Scientist: The target is an Hsp20/alpha crystallin family protein from a Calditrichota bacterium: MTDPKHHSLKPATSTSLQLISPVRADLLPRPRYYLVPEVEIIATAQEILLIIDMPGVPDEWLDVVLDRDQLTVEGIVRMPAEIAANERHFFAFRRQFRIEESIDRRKVSGSFRDGELRIHLPRQDGAKPVKIRIK

The starting binder is an antibody Fv: VH: DVQLKQSGPGLVQPSQSLSITCTVSGFLLTTSKIHWVRQSPGKGLEWLGVIRFDGKTKYNAAFISRLTISKDNSKSQVFFKMNSLQANDTGIYYCGRILPLGPNGYWGQGTSVTVSS VL: DIQMTQTTSSLSASLGDRVTISCRASQDDVELLNWYQQKPDGTVKLLIYYTGNLGSGVPSRFSGSGSGTDYSLTISNLEQEDIATYFCQQLYSYPFTFGGGTKLEIK

The two are predicted to dock like this:
């Protein structure tokens, strides 16, 4: 019923910015602010489709990483001048997903256009060796 | 374990094409970018181009007329092809996973390429 | 294109020394900057990403810092295995250019 928390992104160029302080050590230079991108999840019998909205992220600064069952998406954006004064000049969209055992990880694919990331998570055919994935 | 393993010929005749295959393991090409970099005695390290997870490419303008990067996601292979090689193209060619915010950047072992006169 | 300049092309130091290698960008506030170690056999390893974060498996005697146009890599307590050439790379815009490298030798 209730999602864990609706983390809506407000445009950084408007009157407000929702700041999500990362777990940031003062010694580590990273983007100072992380934003949780809006995500639409469309599930069918054949796949799960993630539609992730990361406005302003250029091709150079988009990364998608699938490590075991953890999918991490991260997109870097330059901080607007009215917010960036005296801070790091970038913020990042970041979202992590735990991929179900029913997903065929070998067939995961994606595309990115105009700040919208689409990730296709096809379901496995039955009888796949699901039990190999976790020791 | 993330690994990028390169293959391809090390000796190339002038005006011929260079083909290198980068085979990746420990991650999927459908969720990663692969960059190509070369090192030459005269110019040091040069970024050549990148192929995105969705297959779109970006090339260094100095090489765009003779460089093609492609991939086969099902075989976990990225293909590098550069045409019309000359002596100044002699060097070591690398494929690599380069991330601006990630600790897991890895490079292939390099392919030494000599363009004989 | 953004130029990356490492003015010191070679550097000689003793075991146990602290060494600092500099890298200057032709553009302000790059911040998206990596450091690499290239061993004599040609093997390349990521040391530092985004100015100061350690790459996977990198010893803590390596550190990075910088802002604006000026960035540096510091190696404390120099060890024999640190004989290599060190490169910076900017990831701000394509083409992702590299510095000319600094070759470190143990004397």
């Amino acid at each position: 019923m209730t999602d864990p928390k609706h983390h809506s992104l407000k445009p950084a160029t408007s009157t407000s910015l929702q700041l999500i302080s990362p777990v940031r050590a003062d010694l580590l230079p990273r983007p100072r602010y992380y934003l949780v991108p809006e995500v639409e999840i469309i599930a069918t019998a054949q796949e799960i489709l993630l539609i992730i909205d990361m406005p302003g992220v250029p091709d150079e600064w988009l990364d998608v990483v699938l490590d075991r069952d953890q999918l991490t998406v991260e997109g870097i954006v330059r901080m607007p001048a009215e917010i960036a004064a005296n801070e790091r000049h970038f913020f990042a969209f970041r979202r992590q997903f735990r991929i179900e055992e029913s997903i065929d990880r070998r067939k995961v694919s994606g595309s990115f256009r105009d700040g919208e990331l689409r990730i296709h998570l096809p379901r496995q055919d039955g009888a796949k060796p699901v039990k190999i994935r976790i020791k | 374990d993330v690994q990028l393993k390169q293959s391809g010929p090390g000796l190339v005749q002038p005006s011929q094409s260079l083909s290198i295959t980068c085979t990746v393991s420990g991650f999927l090409l459908t969720t990663s970018k692969i960059h190509w970099v070369r090192q030459s005695p005269g110019k040091g390290l040069e970024w050549l181009g990148v192929i995105r997870f969705d297959g779109k490419t970006k090339y260094n303008a100095a090489f765009i007329s003779r460089l093609t990067i492609s991939k086969d996601n099902s075989k976990s292979q990225v293909f590098f092809k550069m045409n019309s090689l000359q002596a100044n193209d002699t060097g070591i060619y690398y494929c690599g996973r380069i991330l601006p915010l990630g600790p897991n950047g890895y490079w292939g072992q390099g392919t030494s390429v000599t363009v004989s006169s | 294109d953004i130029q990356m300049t490492q003015t010191t092309s070679s550097l000689s130091a003793s075991l146990g020394d602290r060494v600092t290698i500099s890298c200057r960008a032709s553009q302000d506030d790059v911040e998206l900057l990596n450091w690499y170690q290239q061993k004599p056999d040609g093997t390349v390893k990521l040391l530092i990403y985004y100015t100061g974060n350690l790459g996977s498996g990198v010893p803590s005697r390596f550190s990075g810092s910088g802002s604006g146009t000026d960035y540096s890599l510091t190696i404390s307590n120099l060890e024999q295995e640190d004989i290599a050439t060190y490169f910076c790379q900017q990831l701000y815009s394509y083409p992702f250019t590299f510095g000319g490298g600094t070759k470190l030798e143990i004397k």

Where do they meet?

Colleague: The heavy chain, HC, lies along the target's Asp59 to Val64 and Arg106 to Phe112, with CDR-H3 reaching Pro31, Glu74 and Ile76. The light chain, LC, covers Pro29 to Pro31, Asp59 to Trp61, and Phe90. Binder residues carry HC or LC, numbered sequentially along each chain, and unprefixed residues are the target's. All structures and outcomes here are a model's predictions, plausible but untested by experiment.

Scientist: Does asparagine in place of LC Phe96 weaken binding?

Colleague: Yes, it is predicted to. The CDR-L3 phenylalanine rests against Glu60, whereas asparagine finds no lasting partner. HC Leu99 picks up Val65, but HC Lys33 loses its hydrogen bond to the Asp59 backbone. The ring may help seat this target loop.

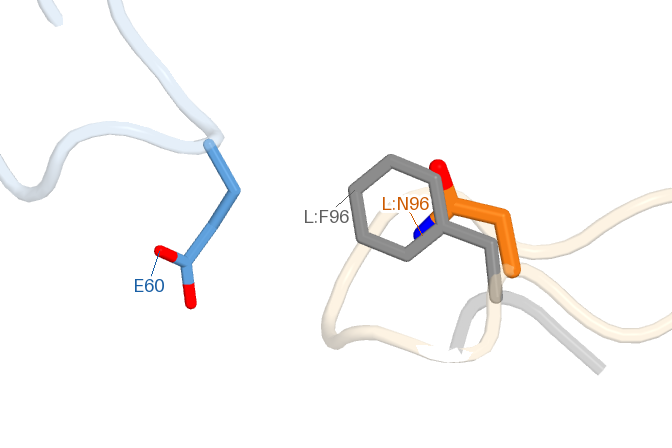
Asparagine in place of LC Phe96 near Glu60, with the old side chain gray, the new one orange and target residues blue. Dashes in these pictures mark polar contacts in a single prediction; the discussion ignores those that don't recur across predictions.

Scientist: What's the binding verdict on glutamate in place of HC Ser32?

Colleague: Very unfavorable: much weaker predicted binding. This CDR-H1 serine only grazes Val64. The candidate cannot be placed reliably on the target, so there are no new contacts to interpret, though a longer, charged side chain may not fit here.

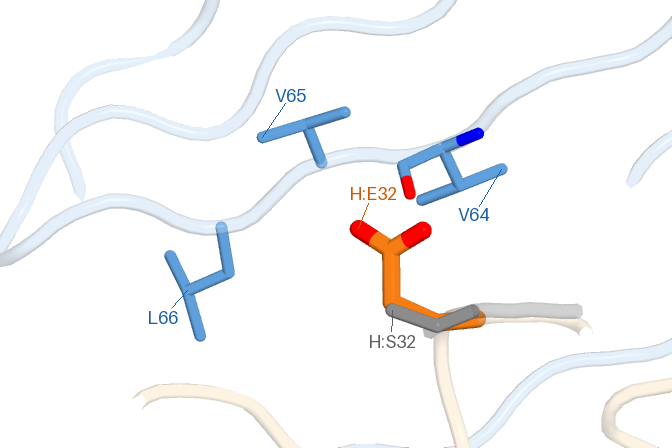
Glutamate in place of HC Ser32, overlaid on the earlier pose beside Val64, Val65 and Leu66.

Scientist: Would leucine in place of LC Phe96 make a stronger or a weaker candidate?

Colleague: Weaker, the model suggests. As with asparagine, the Glu60 contact and HC Lys33's bond to Asp59 disappear. LC Leu32 gains Ile76 while LC Glu31 leaves Phe90. Hydrophobicity alone apparently cannot replace the broad ring, and the starting design remains the current lead.

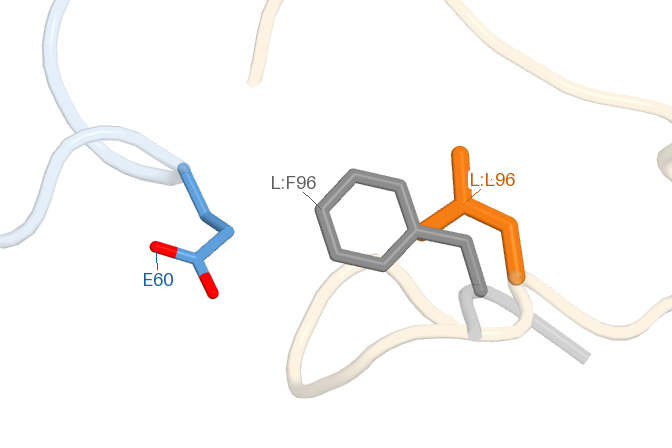
Leucine in place of LC Phe96, near Glu60.

Scientist: Does glycine in place of HC Pro100 weaken binding?

Colleague: Yes, the predicted loss is large. Proline lies against Asp63 and Ile76, and with glycine no dependable binding arrangement emerges. Removing the ring probably costs both its contact surface and the rigidity it lends CDR-H3.

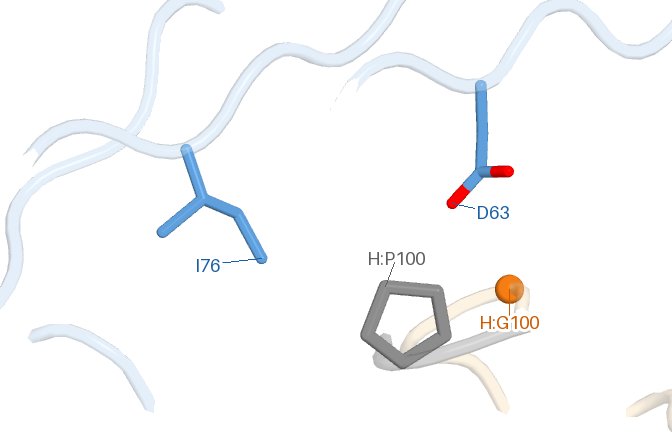
Glycine in place of HC Pro100, overlaid on the earlier pose beside Asp63 and Ile76.

Scientist: What's the verdict on leucine in place of HC Arg52?

Colleague: Favorable: stronger computed binding, making this the current lead. The CDR-H2 arginine forms a salt bridge with Asp59, and leucine keeps the contact without the charge pairing. That bridge may not repay the cost of immobilizing arginine and stripping away its water.

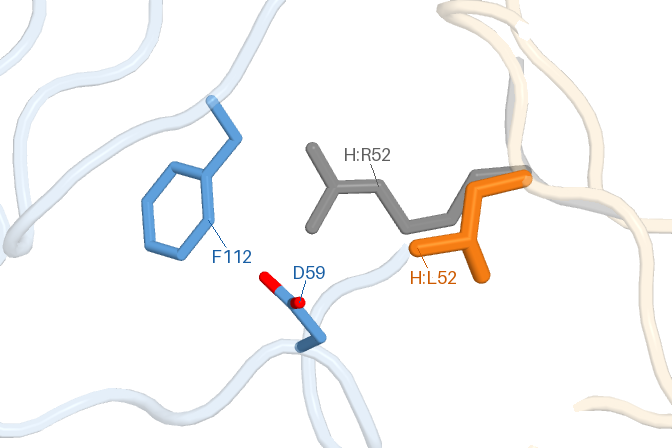
Leucine in place of HC Arg52, with Asp59 and Phe112.

Scientist: Building on that, would histidine in place of LC Tyr50 bind more strongly or more weakly?

Colleague: More weakly, by prediction. The CDR-L2 tyrosine spans Pro29, Arg30 and Pro31, while histidine hydrogen-bonds to Arg32 instead. HC Leu101 loses Pro31, and LC Asn53 loses its bond to the Pro29 backbone. Gains elsewhere, including a salt bridge from LC Glu31 to Arg30, apparently cannot make up for the lost hold on the prolines.

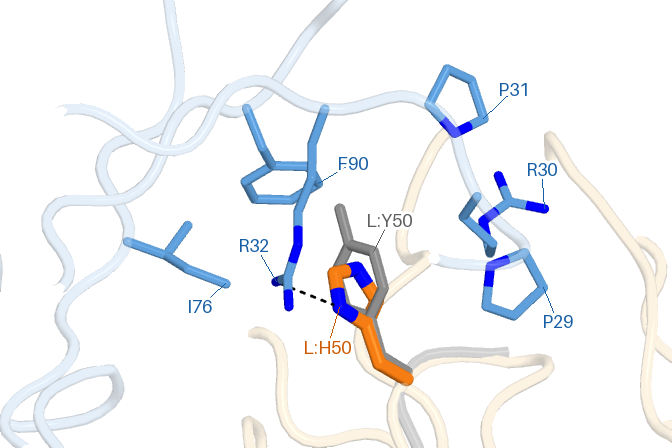
Histidine in place of LC Tyr50, with Pro29 to Arg32, Ile76 and Phe90.

Scientist: Does leucine in place of HC Phe53 weaken binding?

Colleague: No, it is predicted to strengthen it, and joins HC Leu52 in the current lead. Phenylalanine touches Leu62, Gly110, Ser111, Phe112 and Leu117, while leucine retains only Gly110. The contacts don't explain the gain, though a smaller side chain might let CDR-H2 settle more comfortably.

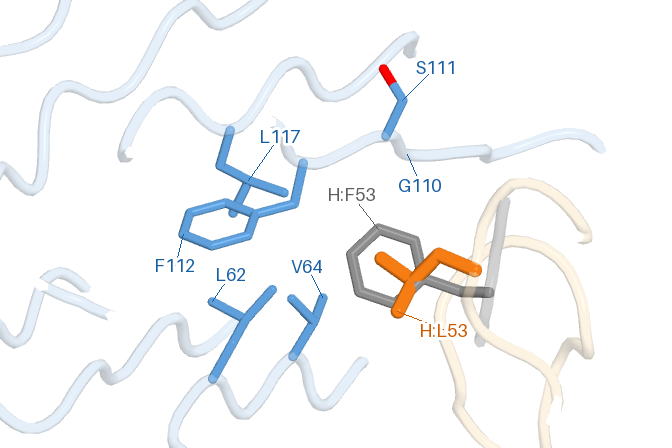
Leucine in place of HC Phe53, with Leu62, Val64, Gly110 to Phe112 and Leu117.

Scientist: What's the binding verdict on phenylalanine in place of LC Tyr94?

Colleague: Indifferent: no real change is expected, so tyrosine stays. Removing the hydroxyl ends a hydrogen bond to Asp59, but this CDR-L3 ring still leans on Glu60. The bond seems dispensable, perhaps because water serves the aspartate equally well.

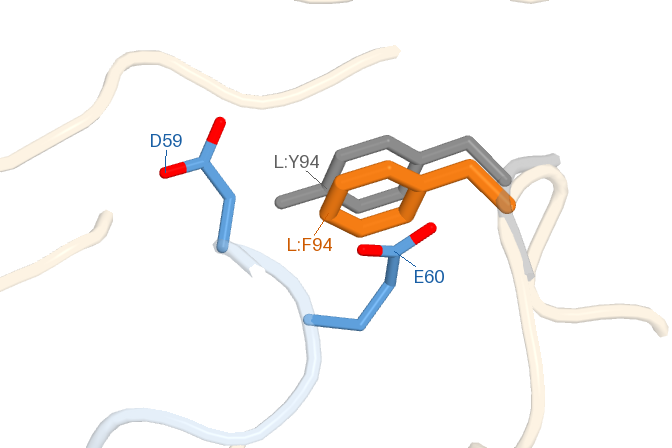
Phenylalanine in place of LC Tyr94, beside Asp59 and Glu60.

Scientist: Would arginine in place of HC Lys33 give a stronger or a weaker candidate?

Colleague: Weaker, according to the model. Both side chains reach from CDR-H1 to hydrogen-bond with the backbone of Asp59 and Leu62, so those bonds don't explain it. HC Thr31 shifts from Val108 to Val64 and HC Pro100 gains Ile76, suggesting that the bulkier charged group displaces its neighbors.

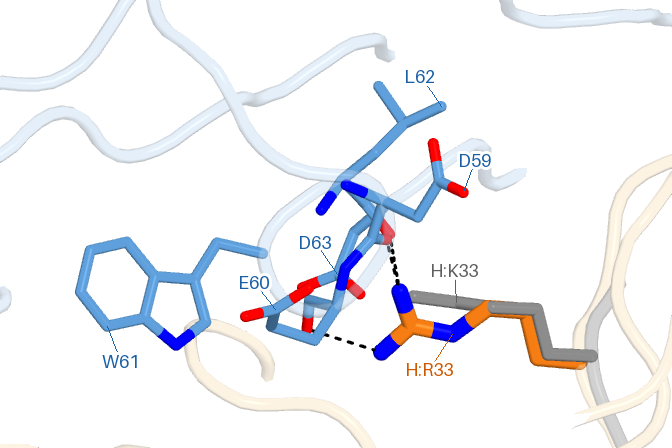
Arginine in place of HC Lys33, along Asp59 to Asp63.

Scientist: Does glutamine in place of LC Ser93 weaken binding?

Colleague: No, predicted binding looks unaffected. Either residue merely brushes Glu60 from CDR-L3, so the extra length seems to find nothing useful. The current lead keeps serine.

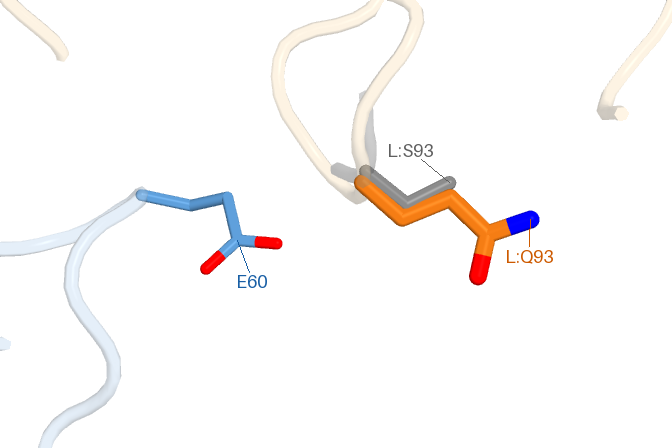
Glutamine in place of LC Ser93, near Glu60.

Scientist: What's the verdict on lysine in place of HC Leu101?

Colleague: Strongly unfavorable: far weaker modelled binding. Lysine still touches Pro31, Glu74 and Ile76, adding a salt bridge to Glu74 and a hydrogen bond to Tyr34. However, this position's backbone bond to Asp63 goes, as does LC Tyr92's bond to Arg78. Tucking a charge against nonpolar Pro31 and Ile76 probably costs more than the new pairings return.

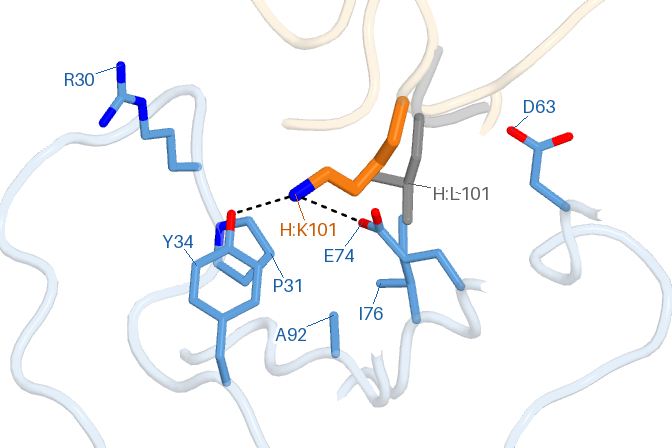
Lysine in place of HC Leu101, among residues including Pro31, Tyr34, Asp63, Glu74 and Ile76.

Scientist: Would phenylalanine in place of HC Leu99 be stronger or weaker at binding?

Colleague: Weaker, the prediction says. Leucine sits against Asp63, and the ring also reaches Trp61, Leu62 and Glu74. But HC Pro100 trades Trp61 and Asp63 for Ile76, and HC Leu101 loses its backbone bond to Asp63. The added bulk seems to unseat the adjoining part of CDR-H3.

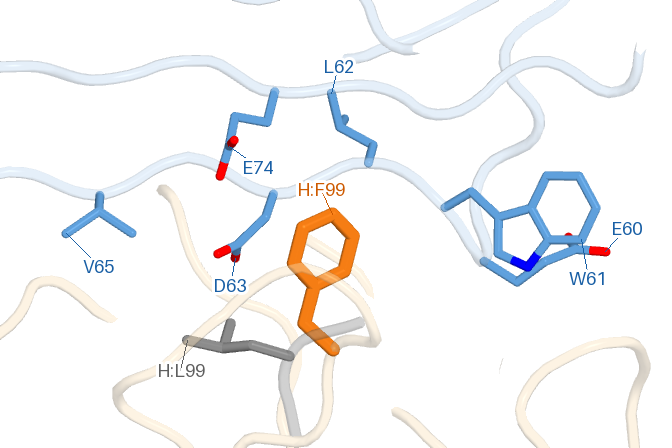
Phenylalanine in place of HC Leu99, with Glu60 to Asp63, Val65 and Glu74.

Scientist: Does asparagine in place of HC Thr31 weaken binding?

Colleague: Yes, severely in the model. Threonine nestles against Val108 and Ser109, whereas asparagine meets Val64. HC Leu28 moves from Arg106 to Leu66 and Arg105, the backbone pairing of HC Thr30 with Gly110 breaks, and HC Leu101 loses its bond to Asp63. Threonine's compact, branched shape may keep CDR-H1 aligned with the target strand.

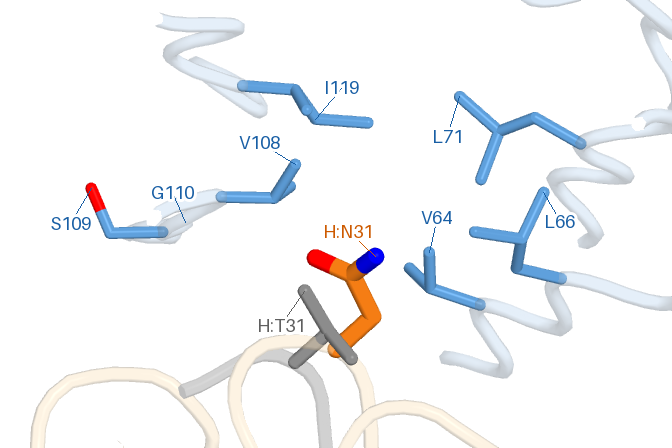
Asparagine in place of HC Thr31, among residues including Val64, Leu66 and Val108 to Gly110.

Scientist: What's the binding verdict on isoleucine in place of LC Leu32?

Colleague: Favorable: binding is predicted to tighten, and the current lead takes this mutation too. Isoleucine keeps Trp61 and Ile76 and adds Phe90. Arg30 also gains a salt bridge with LC Glu31 and a hydrogen bond with the backbone of framework residue LC Gly66. Branching closer to the CDR-L1 backbone may suit this hydrophobic patch better.

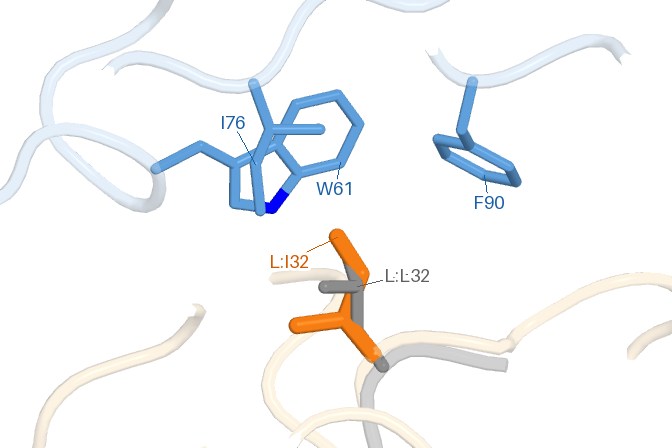
Isoleucine in place of LC Leu32, with Trp61, Ile76 and Phe90.

Scientist: Would asparagine in place of LC Tyr50 make that candidate stronger or weaker?

Colleague: Weaker binding is expected. Tyrosine now covers Arg30, Pro31 and Ile76, while asparagine only skims Leu27 and Leu28. The newly gained bonds to Arg30 vanish, and HC Leu101 loses Pro31. Together with the histidine result, this points to a need for a large aromatic face.

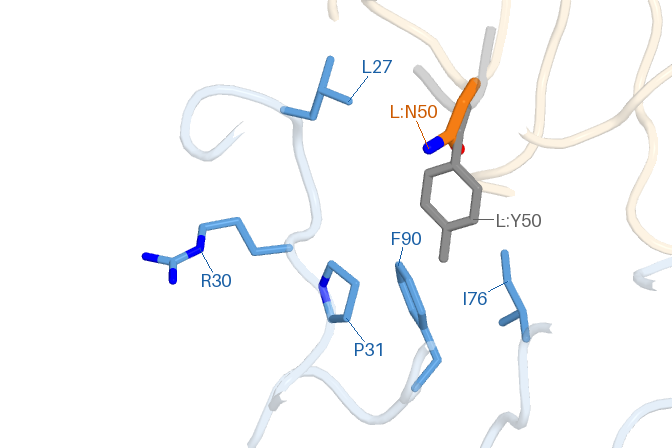
Asparagine in place of LC Tyr50, with Leu27, Arg30, Pro31, Ile76 and Phe90.

Scientist: Does phenylalanine in place of LC Ile32 weaken binding?

Colleague: Yes, computed binding falls. The ring meets the same Trp61, Ile76 and Phe90, but LC Glu31 loses its salt bridge to Arg30. Leucine, isoleucine and phenylalanine are all hydrophobic, so shape probably decides among them.

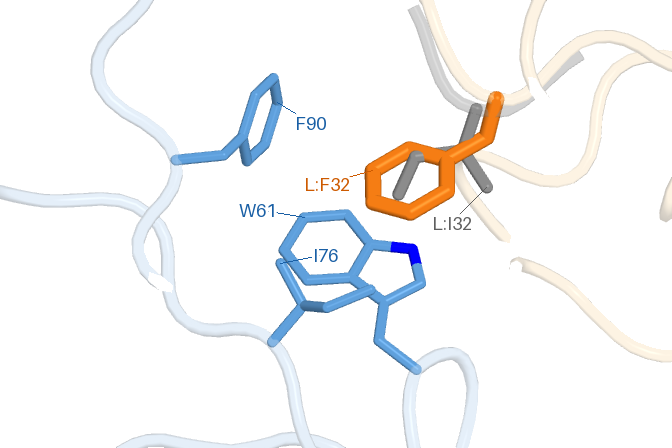
Phenylalanine in place of LC Ile32, with Trp61, Ile76 and Phe90.

Scientist: What's the verdict on serine in place of HC Gly102?

Colleague: Indifferent: predicted binding is about the same, and glycine stays. Glycine lightly touches Asp63, and serine adds only a glancing contact with Val65. HC Pro100 gains Ile76 and LC Asp29 forms a salt bridge with Arg78, without evident benefit. This CDR-H3 position seems to tolerate a small side chain.

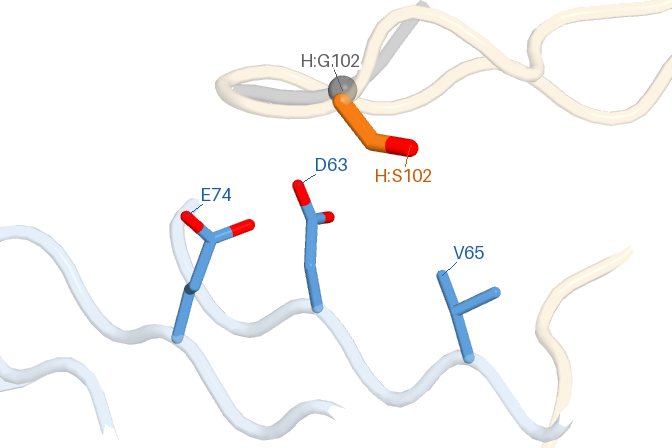
Serine in place of HC Gly102, near Asp63, Val65 and Glu74.

Scientist: Which candidate is best overall?

Colleague: The one with leucine in place of both HC Arg52 and HC Phe53, and isoleucine in place of LC Leu32. It has a confidently modelled interface and is predicted to bind far better than the starting design: VH: DVQLKQSGPGLVQPSQSLSITCTVSGFLLTTSKIHWVRQSPGKGLEWLGVILLDGKTKYNAAFISRLTISKDNSKSQVFFKMNSLQANDTGIYYCGRILPLGPNGYWGQGTSVTVSS VL: DIQMTQTTSSLSASLGDRVTISCRASQDDVEILNWYQQKPDGTVKLLIYYTGNLGSGVPSRFSGSGSGTDYSLTISNLEQEDIATYFCQQLYSYPFTFGGGTKLEIK

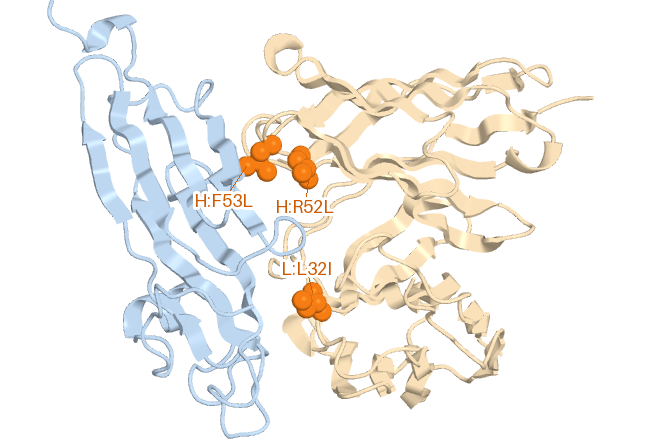
The final complex, with the target pale blue, the binder pale orange and the mutated side chains as orange spheres.

Scientist: So what does this target want from a binder?

Colleague: The predictions favor medium-sized aliphatic side chains: HC Leu52 against Asp59, HC Leu53 against Gly110, and LC Ile32 among Trp61, Ile76 and Phe90. In CDR-H3 they favor keeping HC Leu99, HC Pro100 and HC Leu101 around Asp63. Large aromatic rings are preferred at LC Tyr50, over Arg30 and Pro31, and at LC Phe96, beside Glu60. In CDR-H1, HC Lys33 bonds to the target's backbone, and HC Thr31 appears to help HC Thr30 do likewise. LC Ser93, HC Gly102 and the hydroxyl of LC Tyr94 look less critical.

The largest predicted losses come from glutamate at HC Ser32, lysine at HC Leu101, glycine at HC Pro100 and asparagine at HC Thr31. Extra bulk at HC Lys33, HC Leu99 or LC Ile32 is also disfavored. Despite the site's acidic residues, the predictions favor well-fitted shapes and preserved backbone hydrogen bonds over added positive charge or simply touching more of the target.